# Designing a minibinder against a DUF3052 protein

The starting design was a helical minibinder of 90 residues, modelled against a DUF3052 domain-containing protein from Sphaerotilaceae. Every structure and binding outcome here came from computation, and none was measured in an experiment.

The target sequence, which may be one domain of the protein: MPTPLTAKLGIKAGSRSILIGAPQDVSEVLSSADAKFVKSLTGEFQYIHLFVMRQKAMDSKFPKLKAHLANEGSLWVSWPKGDADDTDLSLKKVIEIGYTHGLVESKTIAVDTKWSAIKFTFPKKGKRYNNSYGKLPEDS

The starting binder: QLSEKEEEFVDALVELLADNAFIYDIDFDENAAKQKLEKAVSNLEALAKQMKESAKEVNGDDELLEAFLELVEKYFGKENADIVKYYLSQ

Computed backbone of the complex, before any changes:
């Protein structure tokens, strides 16, 4: 049996979850998970999944989404695969932007034929993160 | 004339709405929303109705309205929050 998309994304039963910018067909698939999906960005979330086309949109939304991310939660970012129209995002750029906001990546998957996804989490205390595409901000 | 408490409360509501509009790329007139909420703040039924309408404008759901009820309780107490909750169900 192939692993379901919701399991690949680590969507746990009962977890408070939100999708931002997801296409309707993707949203329907993900919302079938046994999790608490809400539409309003209030309180804390264990699973946040941002779908974006543009670097500026990812960069501008990340601080607010990070502020609503539970310490053990996952912030997934999806961007269009390959030569999809109207995107200036790539794996390198998504990682770079995530690191500039103080989150680290750990897992990349395909959502479907159109969307790639990468998982961001808070850095673990004491762990060094060496990614050629990203640099965590210095302590402030 | 609004009290300082009423002004702080309305500003918190506008912020709640604006944050939701921002995340969904909704064009949202904060000043217009503030004026509508200021007119409604002295009447709990009007406030509930105006907030329900404003929540729809920003793609808000029951979780946004629950956050609103928490603010009503914080600023005006549980009895008033319960009255507002009743009007939201109408």
């Amino acid at each position: 049996m192939p692993t379901p998309l919701t399991a690949k994304l680590g969507i746990k039963a009962g977890s408070r979850s939100i999708l931002i910018g997801a296409p309707q067909d993707v949203s329907e698939v993900l919302s079938s998970a046994d999790a608490k999906f809400v539409k309003s960005l209030t309180g804390e979330f264990q699973y946040i999944h941002l779908f974006v086309m543009r670097q500026k949109a990812m960069d501008s939304k990340f601080p607010k989404l990070k502020a609503h991310l539970a310490n053990e939660g996952s912030l997934w970012v999806s961007w269009p695969k390959g030569d999809a129209d109207d995107t200036d995002l790539s794996l390198k750029k998504v990682i770079e932007i995530g690191y500039t906001h103080g989150l680290v990546e750990s897992k990349t998957i395909a959502v479907d034929t159109k969307w790639s996804a990468i998982k961001f989490t808070f850095p673990k205390k004491g762990k060094r993160y060496n990614n050629s595409y990203g640099k965590l901000p210095e302590d402030s | 004339q609004l009290s300082e408490k009423e002004e702080e409360f309305v500003d918190a509501l506008v912020e709640l709405l604006a944050d939701n509009a921002f995340i969904y790329d909704i064009d949202f007139d904060e000043n217009a929303a503030k004026q509508k909420l200021e007119k409604a703040v002295s009447n709990l039924e009007a406030l509930a109705k105006q907030m329900k309408e404003s929540a729809k404008e920003v793609n808000g759901d029951d979780e946004l309205l629950e956050a609103f009820l928490e603010l009503v309780e914080k600023y005006f107490g549980k009895e008033n929050a319960d009255i507002v909750k009743y009007y939201l169900s109408q």

The binder met the target in two neighbouring areas. At the end of its first helix, Phe22 lay against the target's helical Ser60 and Lys61, while Ile23 touched the target's Ile20 and Leu41 and hydrogen-bonded to Lys61 through its backbone. On either side, the binder's Asp19 and Asp25 formed salt bridges with target Lys64 and Lys61, respectively.

The other area was a target loop running through Val38, Lys39, Ser40, Leu41 and Thr42. The binder's Asn20, Tyr24 and Asp61 hydrogen-bonded to its backbone, and Glu63, Leu64 and Ala67 of the binder's fourth helix rested along it. Glu63 also paired with the target's Arg16 and Lys36.

Each trial made one or more swaps in the binder and was compared with the working design, the best one found up to that point.

1. With Ile23→Trp/Tyr24→Trp/Asp25→Trp/Asn59→Trp, the binder was predicted to bind far less avidly than the starting design. The model could not place it on the target with confidence, so there were no new contacts to read. The swaps replaced Ile23's nonpolar fit, Tyr24's hydrogen bond to the target's Lys39 backbone and Asp25's salt bridge, while Asn59 had only grazed Lys39. So many bulky rings may have crowded the interface, but no single swap could be blamed.

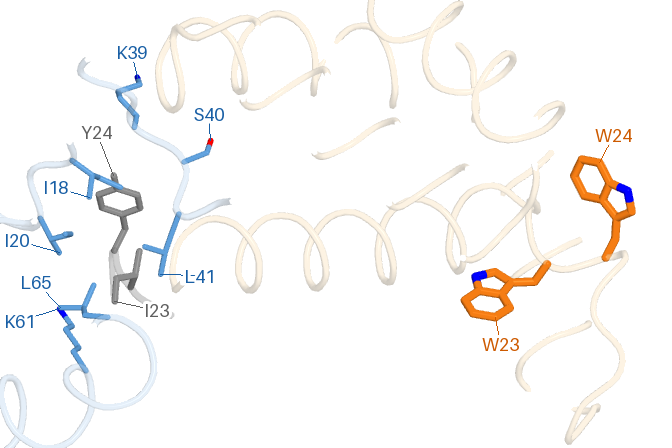
Tyr24→Trp and Ile23→Trp laid onto the earlier pose near target Ile20, Lys39, Leu41 and Lys61, with old side chains in gray, new ones in orange and target residues in blue. These views use one predicted model apiece and draw its polar contacts as dashes; the text follows the consensus of the predictions, so the two can differ.

2. Predicted binding by the Val72→Thr variant surpassed that of the starting design. This position in the fourth helix made no lasting contact with the target, either as valine or as the similarly shaped but more polar threonine. Elsewhere, the binder's Tyr24 gained a contact with target Ile20. A small adjustment within the binder may have seated that ring better, though the link was indirect. The variant became the working design.

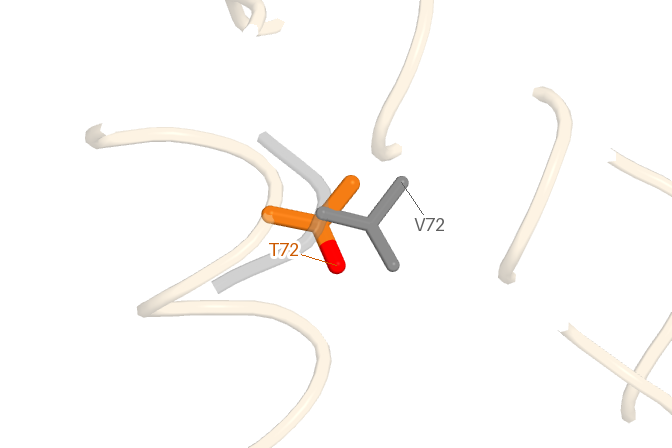
Val72→Thr, with no target residue near enough to be drawn.

3. For Asp25→Pro/Asp61→Val/Glu63→Ala/Leu64→Phe, the computed consequence was a large loss in complex formation. No reliable pose emerged. The swaps removed acids that had paired with the target's Lys61 and Arg16, took away the carboxylate of Asp61 beside target Lys39 and Ser40, and put a ring where Leu64 had met Ser40. Stripping so much polar chemistry from a site rich in charges and hydrogen-bonding groups was a plausible cause, although the swaps were not separated.

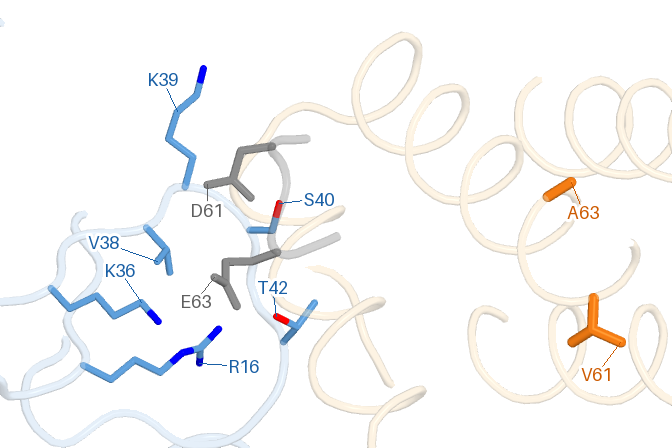
Glu63→Ala and Asp61→Val laid onto the earlier pose, beside target Arg16, Val38, Lys39 and Ser40.

4. Here Glu15→Lys raised predicted binding. Neither side chain held a contact with the target from this spot in the first helix, so the contacts did not explain the gain. Reversing a charge can alter both a helix's internal interactions and a protein's longer-range electrostatics, and either might have mattered. Lys15 joined Thr72 in the working design.

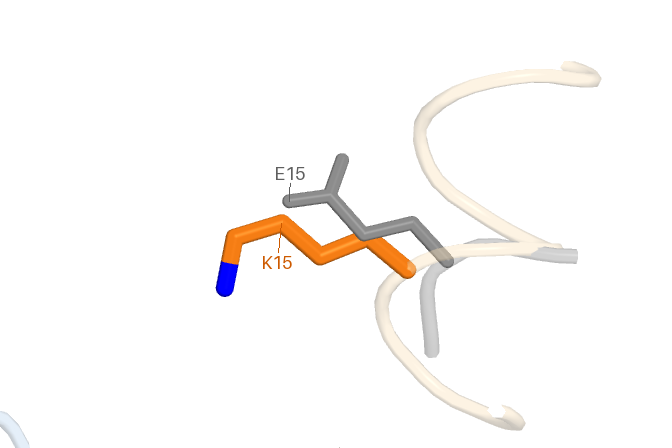
Glu15→Lys, with no target residue within drawing range.

5. The model estimated that Leu64→Ala greatly diminished binding. The binder's leucine had leaned on target Ser40, and alanine no longer engaged the target. The binder's Asn20 also stopped nestling against target Leu41. Alanine generally suits a helix, so the likelier problem was the space left by its short side chain, which may have deprived the target loop of support.

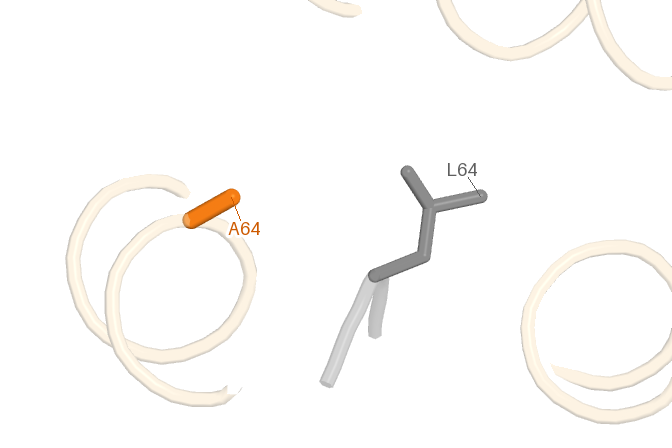
Leu64→Ala, with the old binder laid onto the new pose and no target residue close enough to show.

6. The calculations indicated that Gln1→Ser was roughly neutral toward complex formation. The binder's first residue had no persistent contact with the target before or after. Exchanging one uncharged polar side chain for another at a chain end would be expected to matter little, and the working design kept Gln1.

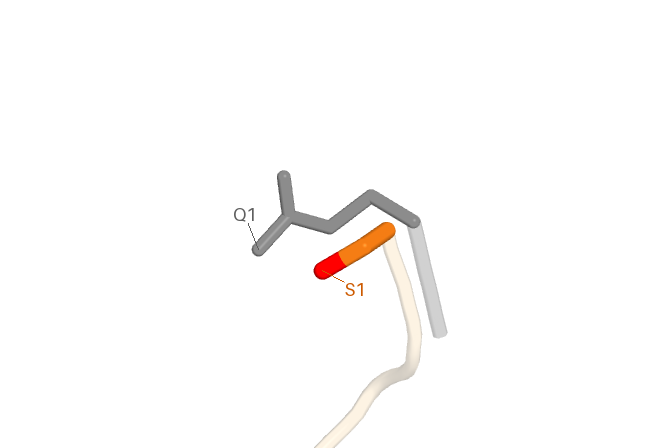
Gln1→Ser, with no target residue nearby to draw.

7. The binder with Ile23→Phe/Tyr24→Arg/Glu63→Pro/Leu64→Arg was expected to bind far less avidly than the working design. Its position on the target became uncertain. Ile23 had been fitting against target Ile20, Lys61 and Leu65, and Tyr24 had been hydrogen-bonding to the backbone of target Leu19 and Lys39. The arginines brought positive charge toward an already basic surface, proline removed Glu63's salt bridge, and phenylalanine put a rigid ring at position 23. Any of these could have contributed.

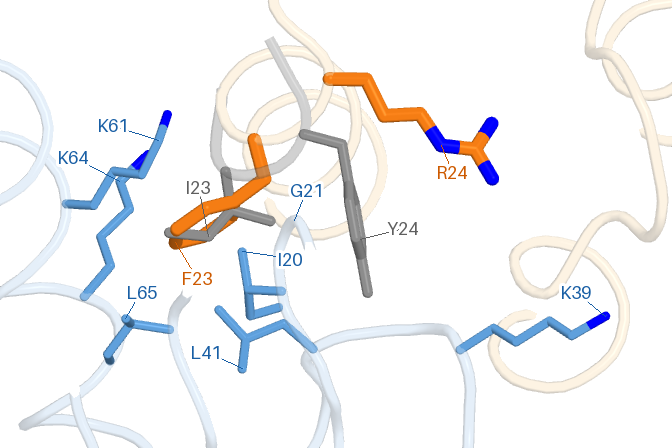
Ile23→Phe and Tyr24→Arg, shown with target Ile20, Lys39, Leu41, Lys61 and Leu65.

8. Modelled binding by the Glu63→Ser variant resembled that of the working design. Serine kept the contact with target Val38 but gave up the salt bridge to target Arg16. That bridge apparently added little, perhaps because charges exposed to water gain only modestly from pairing with each other. With no advantage to the swap, Glu63 stayed.

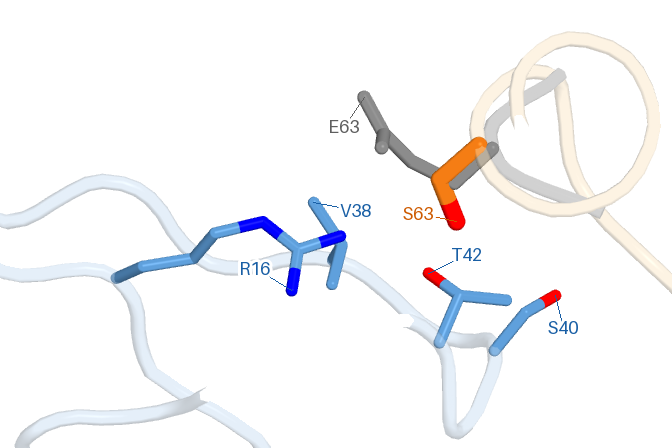
Glu63→Ser beside target Arg16, Val38, Ser40 and Thr42.

9. Asp61→Glu brought a predicted loss in complex formation. The aspartate, in a binder loop, had lain against target Lys39 and hydrogen-bonded to both its backbone and Ser40. Glutamate kept the charge but held none of these contacts. The backbones of the binder's Asn59 and Gly60 picked up hydrogen bonds to Ser40 instead, and Glu63 lost its bridge to target Arg16. The extra methylene probably spoiled a close geometric fit, for which the rearranged bonds did not make up.

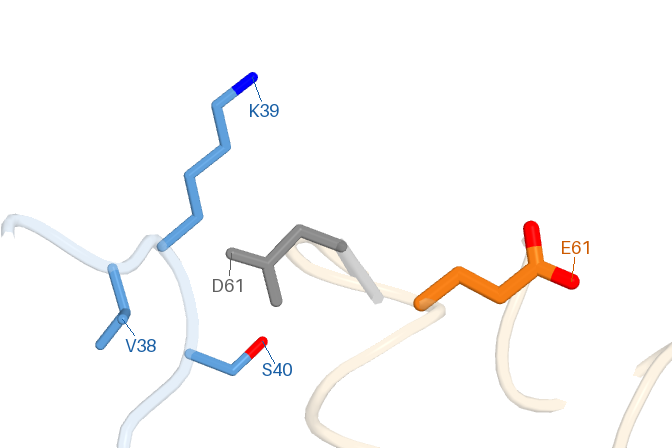
Asp61→Glu next to target Val38, Lys39 and Ser40.

10. Together, Asn20→Gln/Asp25→Trp/Asp61→Glu/Leu64→Glu sharply lowered predicted binding. The model found no dependable arrangement for the complex. Asp61→Glu had already been unfavorable alone. Here it came with a longer side chain where Asn20 had bonded to the target's Leu41 backbone, the removal of the acid facing target Lys61, and a charge in place of Leu64. Those additions probably deepened the loss, in unknown shares.

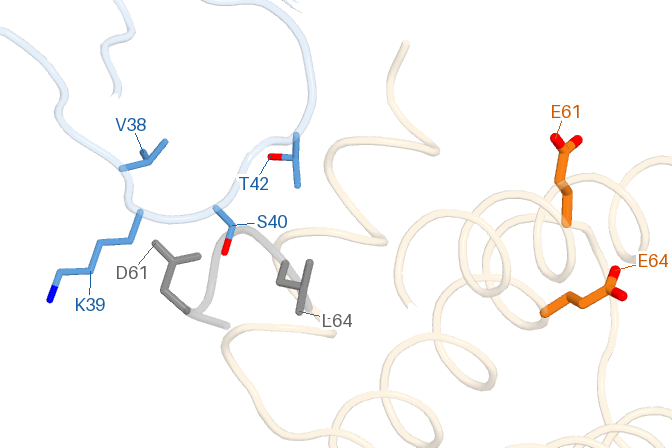
Asp61→Glu and Leu64→Glu laid onto the earlier pose, along target Val38, Lys39, Ser40 and Thr42.

11. By the model's estimate, Asp19→Asn/Asn20→Asp/Phe22→Asn/Glu63→Tyr severely diminished binding. Again there was no trustworthy pose. Asn19 lacked the charge to form a salt bridge with target Lys64, Asp20 lacked asparagine's hydrogen-bond donor, and Asn22 lacked the ring that had covered target Ser60, Lys61 and Lys64. Since Glu63's charge had been dispensable in trial 8, suspicion fell on the first-helix swaps or on tyrosine's bulk.

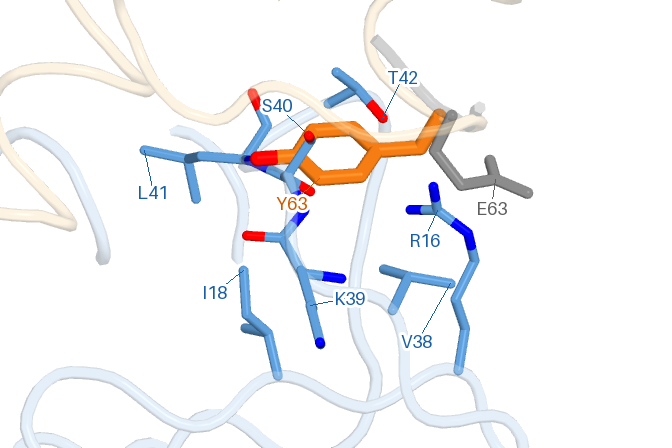
Glu63→Tyr laid onto the earlier pose, near target Arg16, Ile18, Val38 and Thr42.

12. The calculations indicated that Tyr24→Gly strongly disfavored complex formation. The tyrosine had done two jobs, resting against target Ile20 and Lys39 while hydrogen-bonding to the backbone of target Leu19 and Lys39. Glycine preserved none of this. A broad ring with a polar tip seemed well matched to a spot offering both nonpolar surface and exposed backbone, though glycine's flexibility may also have loosened the end of the binder's helix.

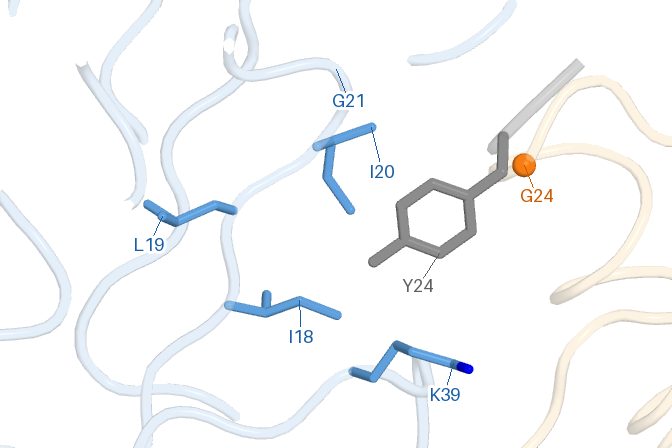
Tyr24→Gly beside target Leu19, Ile20 and Lys39.

13. With Leu44→Pro/Gln50→Ala/Leu64→Met/Ile83→Ala, the binder was predicted to bind more avidly than the working design. Only position 64 touched the target. Methionine kept leucine's contact with target Ser40 and added a hydrogen bond to it through the binder's backbone. The binder's Asn20 gained a bond to the target's Lys39 backbone while losing its side-on contact with Leu41. A flexible methionine may have let the loop settle better, but the swaps in the third and fifth helices could also have contributed. All four were carried forward.

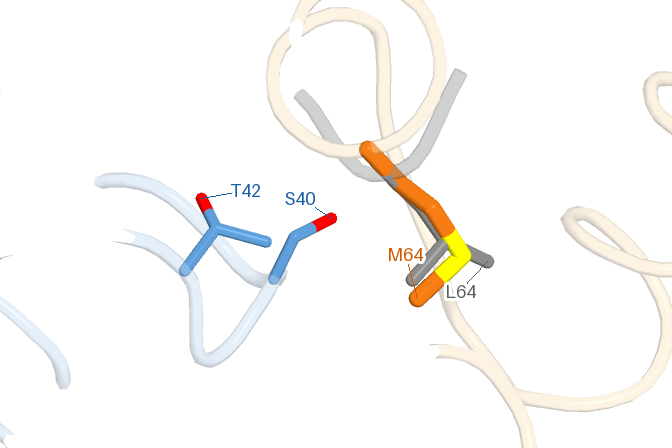
Leu64→Met next to target Ser40 and Thr42.

14. Computed binding by the Ile23→Trp variant trailed far behind that of the working design. Isoleucine had fitted among target Ile20, Lys61 and Leu65, whereas with tryptophan the model could not settle on a pose. The large, rigid indole was probably too much for this recess. The result also suggested that this swap alone could have accounted for the loss in trial 1.

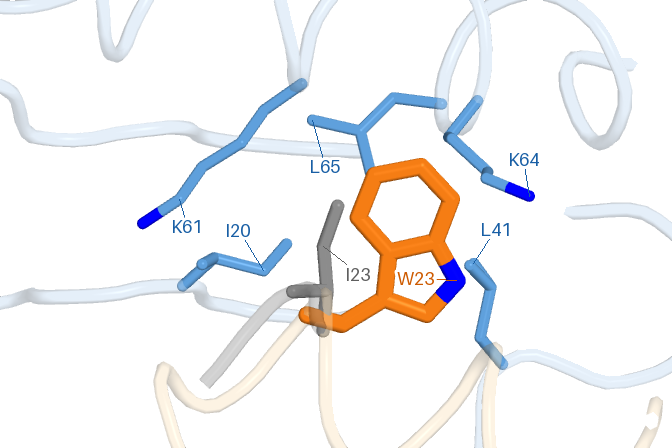
Ile23→Trp laid onto the earlier pose, among target Ile20, Leu41, Lys61, Lys64 and Leu65.

15. Ile23→Met made no real difference to predicted complex formation. Methionine retained isoleucine's contacts, including the backbone hydrogen bond to target Lys61, and also reached target Leu41 and Lys64. The recess apparently accepted a slender, flexible chain where it had not accepted tryptophan. Touching more residues brought no evident benefit, however, and Ile23 remained.

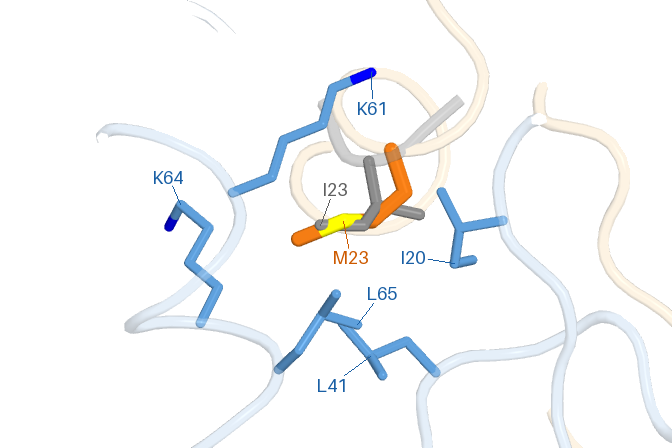
Ile23→Met among target Ile20, Leu41, Lys61, Lys64 and Leu65.

16. Here Phe22→Pro lowered modelled binding by a wide margin. Phenylalanine had spread across target Ser60, Lys61 and Lys64, whose lysine stems offer nonpolar surface, but proline touched only Lys64. The binder's Asp19 lost its salt bridge to that lysine, and Asn20 lost its bond to the target's Lys39 backbone. New contacts from Asn20 and Ile23 to target Leu41, and from Ile23 to Lys64, did not compensate. Both the missing ring and proline's tendency to distort a helix were plausible causes.

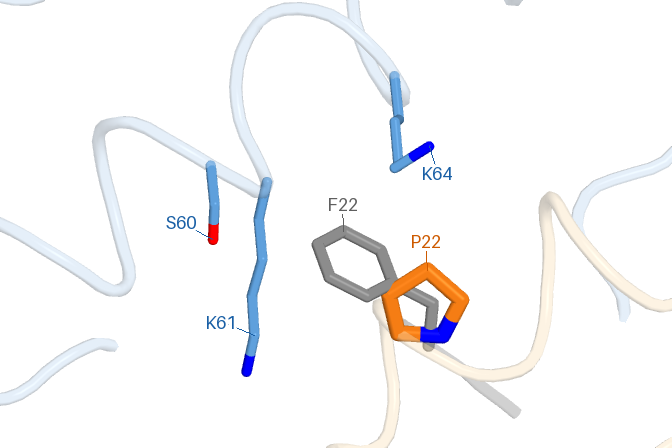
Phe22→Pro facing target Ser60, Lys61 and Lys64.

17. The model estimated that Asp25→Tyr greatly diminished binding. Tyrosine still lay against target Lys61, and the binder's Ile23 gained a contact with target Leu41, but the salt bridge was gone. Unlike the acid at position 63, this one appeared important, perhaps because it held the same lysine that Phe22 and Ile23 engaged. Tyrosine's bulk may have added to the cost.

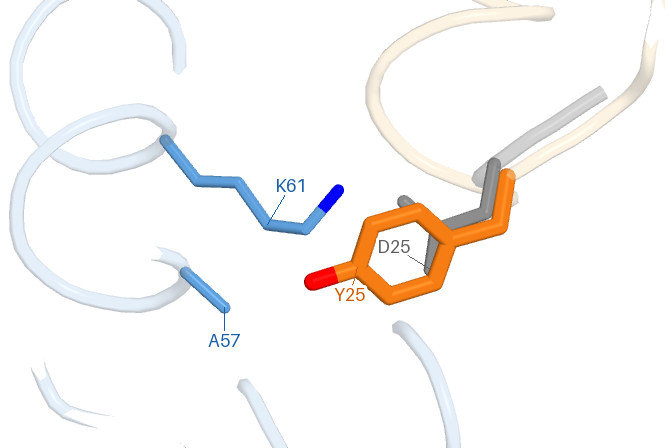
Asp25→Tyr beside target Ala57 and Lys61.

The best design overall was the one from trial 13, carrying Glu15→Lys/Leu44→Pro/Gln50→Ala/Leu64→Met/Val72→Thr/Ile83→Ala. It was predicted to bind far better than the starting design, with a confidently modelled interface.

Its sequence: QLSEKEEEFVDALVKLLADNAFIYDIDFDENAAKQKLEKAVSNPEALAKAMKESAKEVNGDDEMLEAFLELTEKYFGKENADAVKYYLSQ

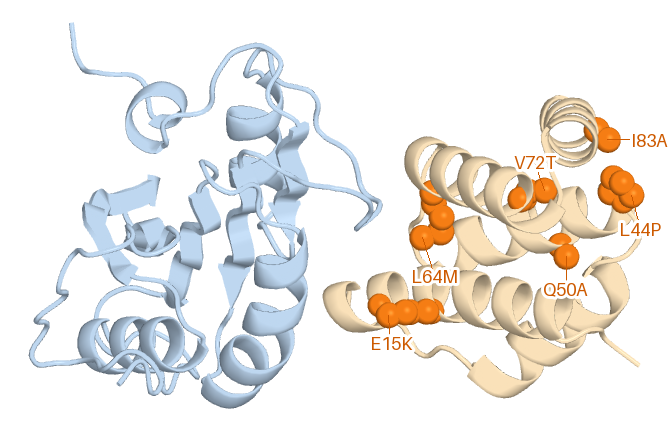
The whole final complex, with the target in pale blue, the binder in pale orange and side chains that differ from the start as orange spheres.

The predicted gains came with the original interface largely preserved. Of the retained swaps, only Met64 directly gripped the target. The binder's Lys15 ended up near the like-charged target Lys64, which left its benefit unexplained.

For this target, the predictions favor a binder with phenylalanine at position 22 across the stems of target Lys61 and Lys64, isoleucine or methionine at 23 against target Ile20 and Leu65, and tyrosine at 24 between target Ile20 and the Lys39 backbone. They also favor aspartate at 25 to pair with target Lys61, a short aspartate at 61 to bond with target Lys39 and Ser40, and leucine or methionine at 64 against Ser40. The binder's Asp19 and Asn20 made well-matched polar contacts but were never changed alone, while position 63 tolerated serine.

The swaps to avoid, by these same predictions, are tryptophan at 23, proline at 22, glycine at 24, tyrosine at 25, glutamate at 61 and alanine at 64. Replacing several contact residues at once with very different side chains was consistently disfavored, and the computed improvements came mostly from changes outside that core.